# Side-chain swaps in a minibinder against a Fido domain-containing protein

The target was a Fido domain-containing protein from Agaricomycetes.

Target sequence: MATQRITAAFVRTLNQQVTGTAGLVVKPNELQSALSRPLWKQTYAPDATPAQLAASLAFGIFQNHPFMDGNKRTAFWTANEYLKDIRGTGFIAGMPHNTSSEWAMQVIHSAHADVATGAMDEAGLSEVYEQALKR

Starting binder sequence: SEVAEMKKEALRLMDILFSLYDSASPEKRNQIEFNIMMLFATFVLPNDDAPSSSSSSGGDDADYSPEDKALFEKALRESRALIKEIKAILAAQ

Modelled complex:
Amino acid sequence: MATQRITAAFVRTLNQQVTGTAGLVVKPNELQSALSRPLWKQTYAPDATPAQLAASLAFGIFQNHPFMDGNKRTAFWTANEYLKDIRGTGFIAGMPHNTSSEWAMQVIHSAHADVATGAMDEAGLSEVYEQALKR
Amino acid sequence: SEVAEMKKEALRLMDILFSLYDSASPEKRNQIEFNIMMLFATFVLPNDDAPSSSSSSGGDDADYSPEDKALFEKALRESRALIKEIKAILAAQ
């Protein structure tokens, strides 16, 4: 499910925050394509979970590489904001209270690095997001 | 190294922010999330683009620009300020 708040302009502001730059979108059509992925996923898989939809969105940003810099950080933050819109809470509120926040954040970071290198596919990223949202 | 010490501090501040989350108001929860996202950025190399071959390490001072270090320092300062503010609010209950 796409949300009205998660626009290309909004995602650019997240990129600006994590890079400290103007957040230049070097591939604007590819950014829009990534942002459309949750809607397409829900159309073809109507039982997709919030984690699966968020992972499709983040995977699209990784694959399409629409920004000059900070694509990994932007993909994660965009997925977090998307989850807040569609389920009420993102990764931070969804993580188990008695699980080390450092460990959970490192698992997500490692998964995103593996997506960027091609070592992890969208299904794998979805599983990581499911585990991070068990709270 | 200086960056390595900033990353240790970022981890410490993130743990504190996570511990305060459930006690905070909805507005403060949003601020906690923002600060955790900025602290998380300290773990990702500044040049984290997909074609970058330097994605293996984030702890070497020689690889970080003054601008990257300033971003990290700002994130640490803002997180400390937020923690202080939330603790003061909770103590006044």

All structures came from modelling, and the effects on binding were predicted from them rather than measured.

## Design 1: N47R/L71S

N47R/L71S behaved in the prediction as a poorer binder than the starting baseline. Binder N47 had only grazed target D69, and arginine put a positive charge near target R73, a plausible source of repulsion. Serine gave up binder L71's faint contact with target Q17, V18 and T19. Either swap could have been responsible.

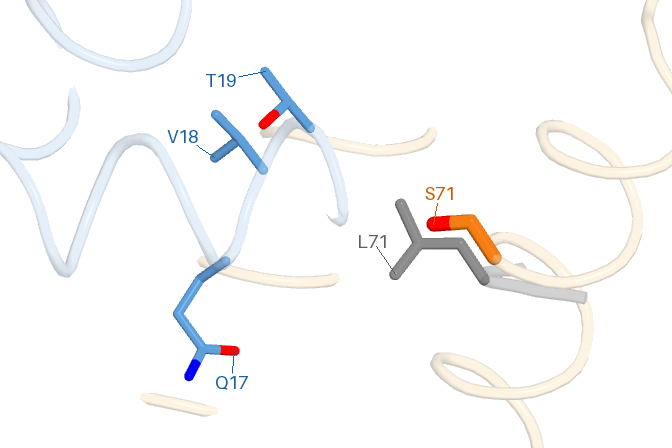
Binder swap L71S beside target Q17, V18 and T19, with the old side chain gray, the new one orange and target residues blue. The close-ups each come from a single predicted structure, whose polar contacts are dashed; the text follows the consensus of the predictions, so the two can differ.

## Design 2: M37V/P51V

On this prediction, M37V/P51V would make binding weaker. From the binder's second helix, M37 had reached target F76, W77, N80 and I92, whereas the shorter valine kept only the aromatics. Binder position 51 made no lasting contact either way, so M37V was the likelier cause.

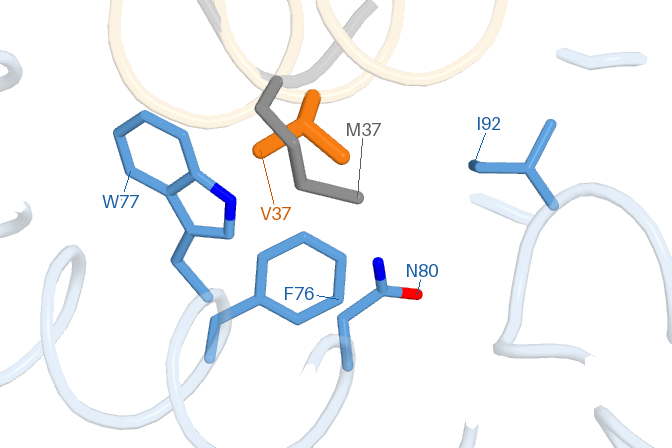
Binder swap M37V with target F76, W77, N80 and I92.

## Design 3: E33Y/A41W

E33Y/A41W was predicted to be strongly affinity-lowering. Binder E33 had formed a salt bridge with target K84, and binder A41 had rested against target R73. The variant could not be placed reliably, so the lost charge and tryptophan's bulk were only possible explanations.

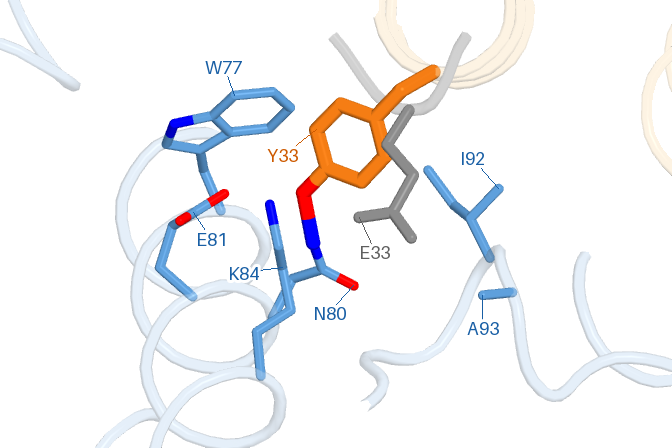
Binder swap E33Y near target E81, K84 and I92.

## Design 4: F18M/F43Y

In the F18M/F43Y variant, predicted binding was about as strong as in the baseline. In the binder's first helix, F18 had touched target I92, M95 and S101, while methionine kept only M95. Binder F43 had skimmed target H109, but tyrosine met target M105 and hydrogen-bonded to Q106. Gains and losses may have cancelled, and neither swap was kept.

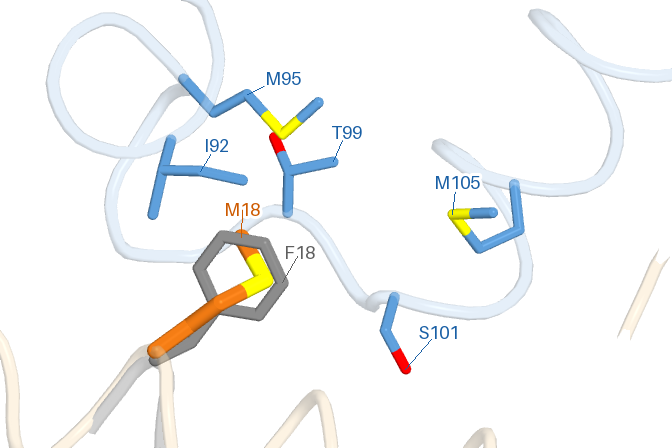
Binder swap F18M among target I92, M95 and S101.

## Design 5: E33K/A41L

When E33K/A41L was introduced, the modelled complex was weaker. Lysine at binder position 33 still touched target I92 but lost the salt bridge to K84. Leucine extended binder position 41 from target R73 to V18 and W77 as well. The charge reversal may have outweighed that added contact, though the swaps were not tested separately.

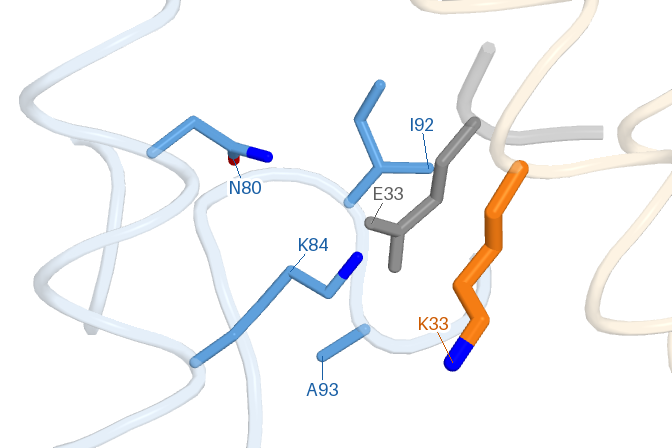
Binder swap E33K next to target K84 and I92.

## Design 6: E33Q/I36L

The thing to know about E33Q/I36L is that it weakened the predicted interaction. Glutamine replaced the salt bridge to target K84 with a hydrogen bond, while binder position 36 stayed against target I92. That suggested the negative charge was useful, even with target E81 nearby, although leucine's different shape could also have mattered.

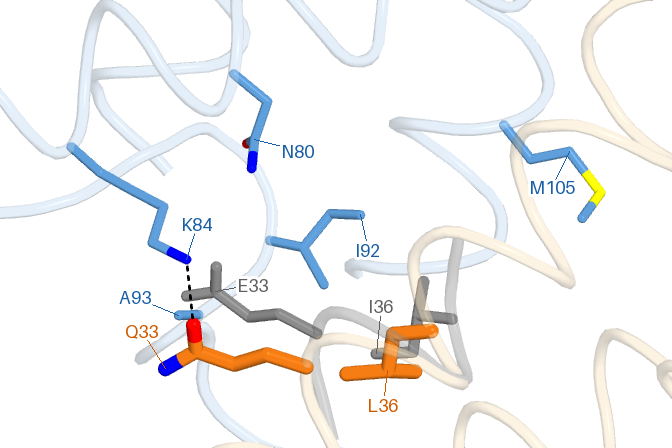
Binder swaps E33Q/I36L with target N80, K84 and I92.

## Design 7: D22L/F40Q

D22L/F40Q behaved as a badly compromised binder in the modelling. Binder D22 had paired with target R135, and binder F40 had nestled against target F76, M105 and H109. No trustworthy arrangement emerged, but removing a salt bridge and putting an amide into a largely hydrophobic patch could both have been costly.

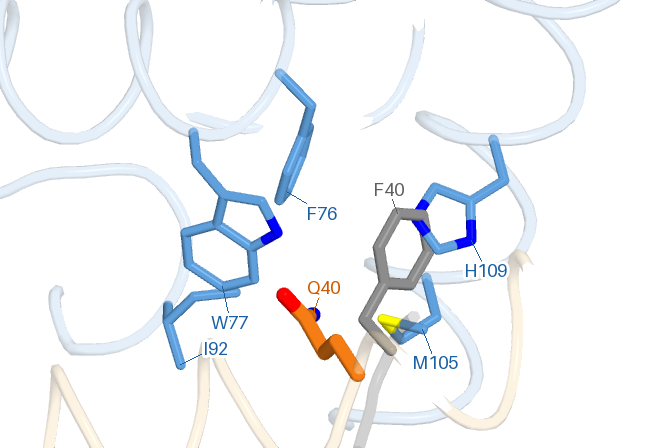
Binder swap F40Q among target F76, M105 and H109.

## Design 8: M37V/P51N

By this prediction, M37V/P51N would weaken binding. This time valine retained methionine's target neighbours, and binder position 51 again had no stable partner. Elsewhere, binder E33 lost its salt bridge to target K84. Reach alone therefore could not explain both M37V results; valine's branched shape or lower helix propensity may have contributed.

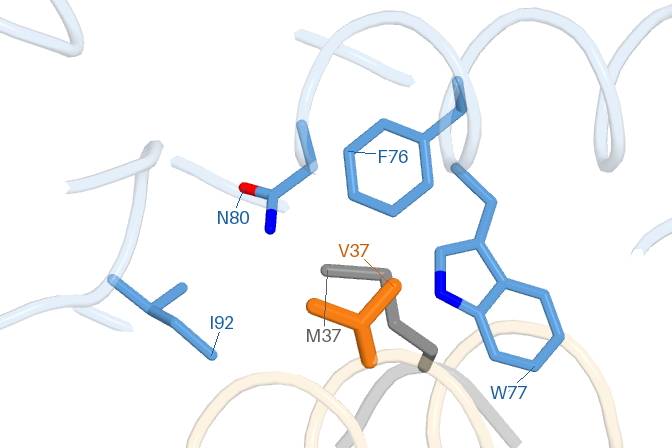
Binder swap M37V beside target F76, W77, N80 and I92.

## Design 9: L45D/L71I

L45D/L71I came out as roughly affinity-preserving in the prediction. Binder loop residue L45 had only brushed target R73, and aspartate was similarly marginal near target K72 and H109, so there was probably little to lose. Isoleucine in the binder's third helix settled against target T19. The baseline stayed unchanged.

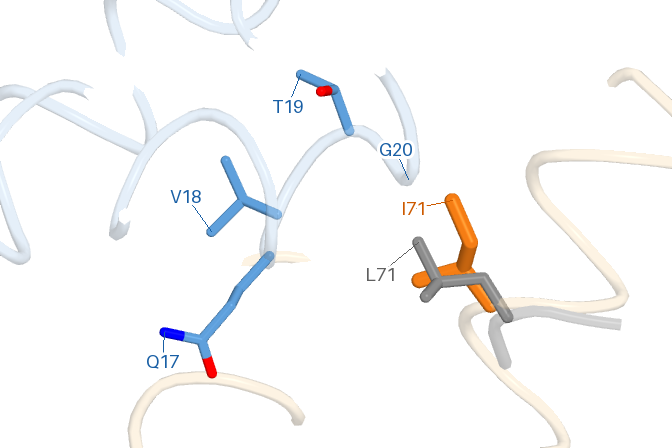
Binder swap L71I near target Q17, V18 and T19.

## Design 10: E33I/D49Q

In the E33I/D49Q variant, computed binding was far weaker than in the baseline. Glutamine removed a binder charge that had sat near like-charged target D69, but isoleucine could not form the salt bridge to target K84. The other E33 designs cast suspicion on the latter, though there was no dependable structure to check.

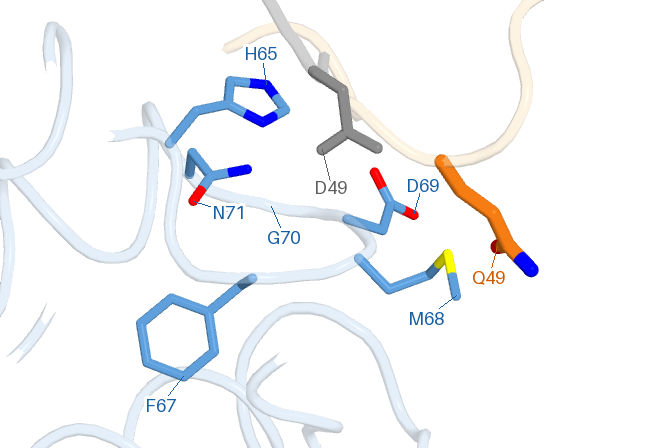
Binder swap D49Q, with the variant laid onto the earlier design's pose, near target H65, D69 and N71.

## Design 11: F43P/A50I

With F43P/A50I introduced, the predicted complex was weaker. Binder F43 had hardly engaged the target, and A50 and both replacements made no consistent contact. Proline may have distorted the second helix, since binder M37 lost target I92 and binder M38 lost target Q17 and W77.

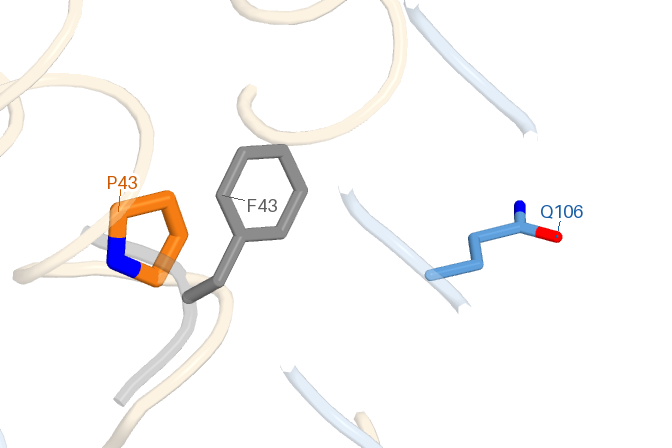
Binder swap F43P with target Q106.

## Design 12: D15V/M37R

The main point about D15V/M37R is that it greatly weakened the computed interaction. Valine could not reproduce binder D15's side-chain hydrogen bond to target S101, and arginine brought a charge to the position facing target F76, W77 and I92. Burying that charge seemed the larger problem, but the variant's placement was too uncertain to confirm it.

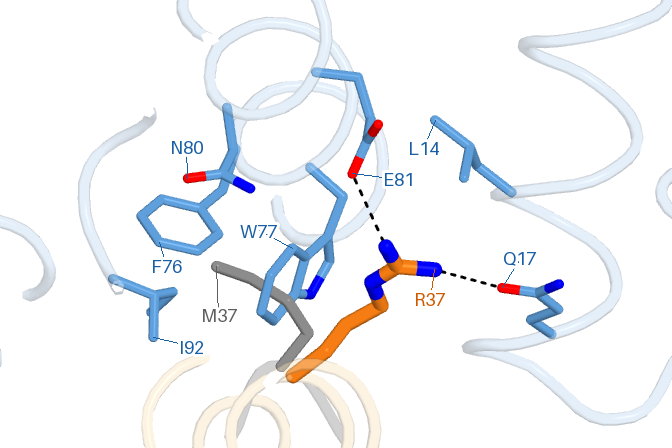
Binder swap M37R among target F76, W77, N80 and I92.

## Design 13: A41L/L45F

A41L/L45F behaved as an improved binder in the prediction and became the baseline. Where alanine had touched only target R73, leucine also reached F76 and W77. Phenylalanine turned the marginal binder position 45 into a contact with target K72, R73, F76 and H112. Both new residues also hydrogen-bonded through their backbones to target R73.

The larger side chains probably covered the target's aromatic rings and the hydrocarbon stems of its basic residues better. A41L had also appeared in a losing design alongside E33K, so the credit here belonged to the pair.

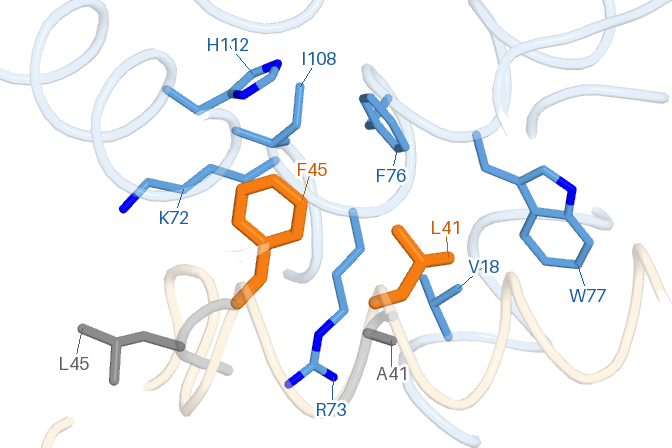
Binder swaps A41L/L45F, with the old binder laid onto the new pose, beside target K72, R73, F76, W77 and H112.

## Design 14: Y21V/D48Y

On this prediction, Y21V/D48Y would make binding weaker than in the new baseline. Binder D48 had hydrogen-bonded to the backbone of target N71, K72 and R73, a job that suits a compact carboxylate. Tyrosine leaned on target K72 and H109 without those bonds. Valine also lost binder Y21's contact with target A93, so both swaps may have hurt.

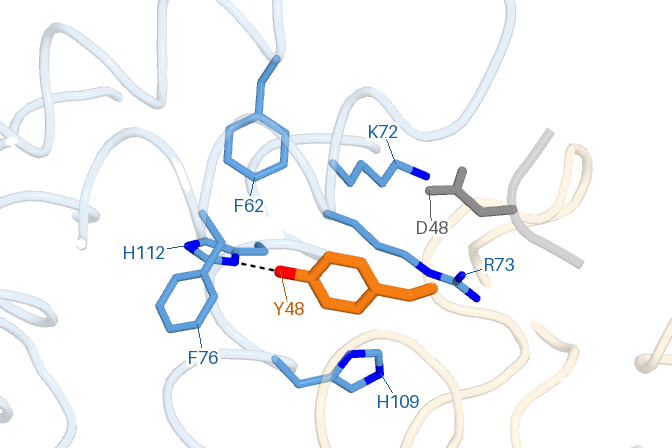
Binder swap D48Y, with the old binder laid onto the new pose, near target K72, R73 and H109.

## Design 15: Y21G/L71K

Y21G/L71K was computed to be sharply affinity-lowering. Glycine lost the contact with target A93, and lysine only grazed target T19 and G20, where binder L71 had sat against T19. Those modest losses did not readily explain so large a drop; glycine may also have destabilized the binder's first helix.

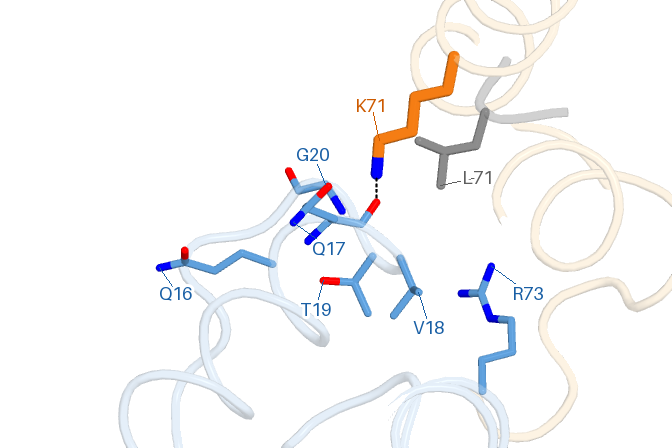
Binder swap L71K next to target T19 and G20.

## Design 16: F43L/D49N

In the F43L/D49N variant, predicted binding was stronger than in the baseline, and both swaps were kept. Leucine preserved binder position 43's contact with target M105. Asparagine stayed against target D69 but lost aspartate's hydrogen bonds to target H65 and N71. The contacts alone did not explain the gain, though less repulsion from target D69 was a reasonable guess.

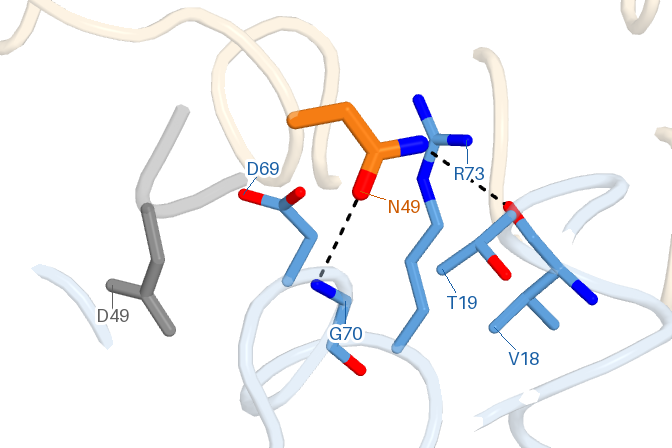
Binder swap D49N, with the old binder laid onto the new pose, beside target D69, G70 and R73.

## What this target wants from a binder

The best design was A41L/F43L/L45F/D49N, predicted to bind far better than the start, with a confidently modelled interface.

Final binder sequence: SEVAEMKKEALRLMDILFSLYDSASPEKRNQIEFNIMMLFLTLVFPNDNAPSSSSSSGGDDADYSPEDKALFEKALRESRALIKEIKAILAAQ

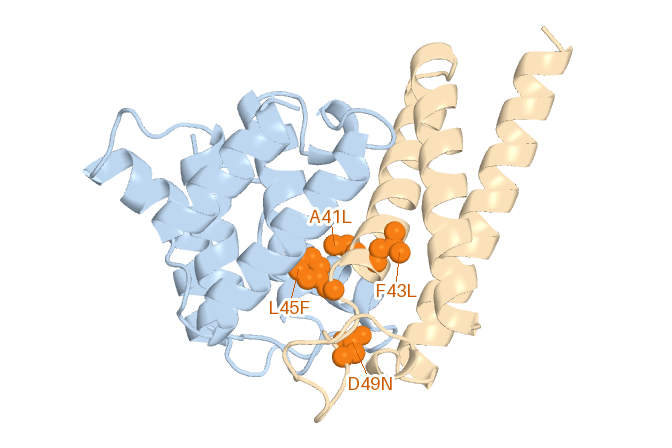
The whole final complex, with the target pale blue, the binder pale orange and side chains that differ from the start as orange spheres.

The predictions favored a hydrophobic face on the binder's second helix, with M37, F40, L41 and V44 covering the target surface around F76, W77, I92, M105 and I108. Binder F18 extended it over target M95 and H97. Leucine at binder position 41 together with an aromatic ring at 45 suited the patch around target R73 and F76.

Around that core, they favored acidic binder residues with specific partners: E33 for target K84, and D48 for the backbone of target N71 to R73. Binder D68 also paired with target R73 in the final model. Next to target D69, neutral binder N49 was preferred, at least together with L43.

The predictions argued against replacing binder E33, Y21 or D48, and against valine or arginine at 37, glutamine at 40, tryptophan at 41, proline at 43, arginine at 47 or a polar residue at 71. Each of those swaps came with a partner, so the warnings that recurred across designs deserve the most weight.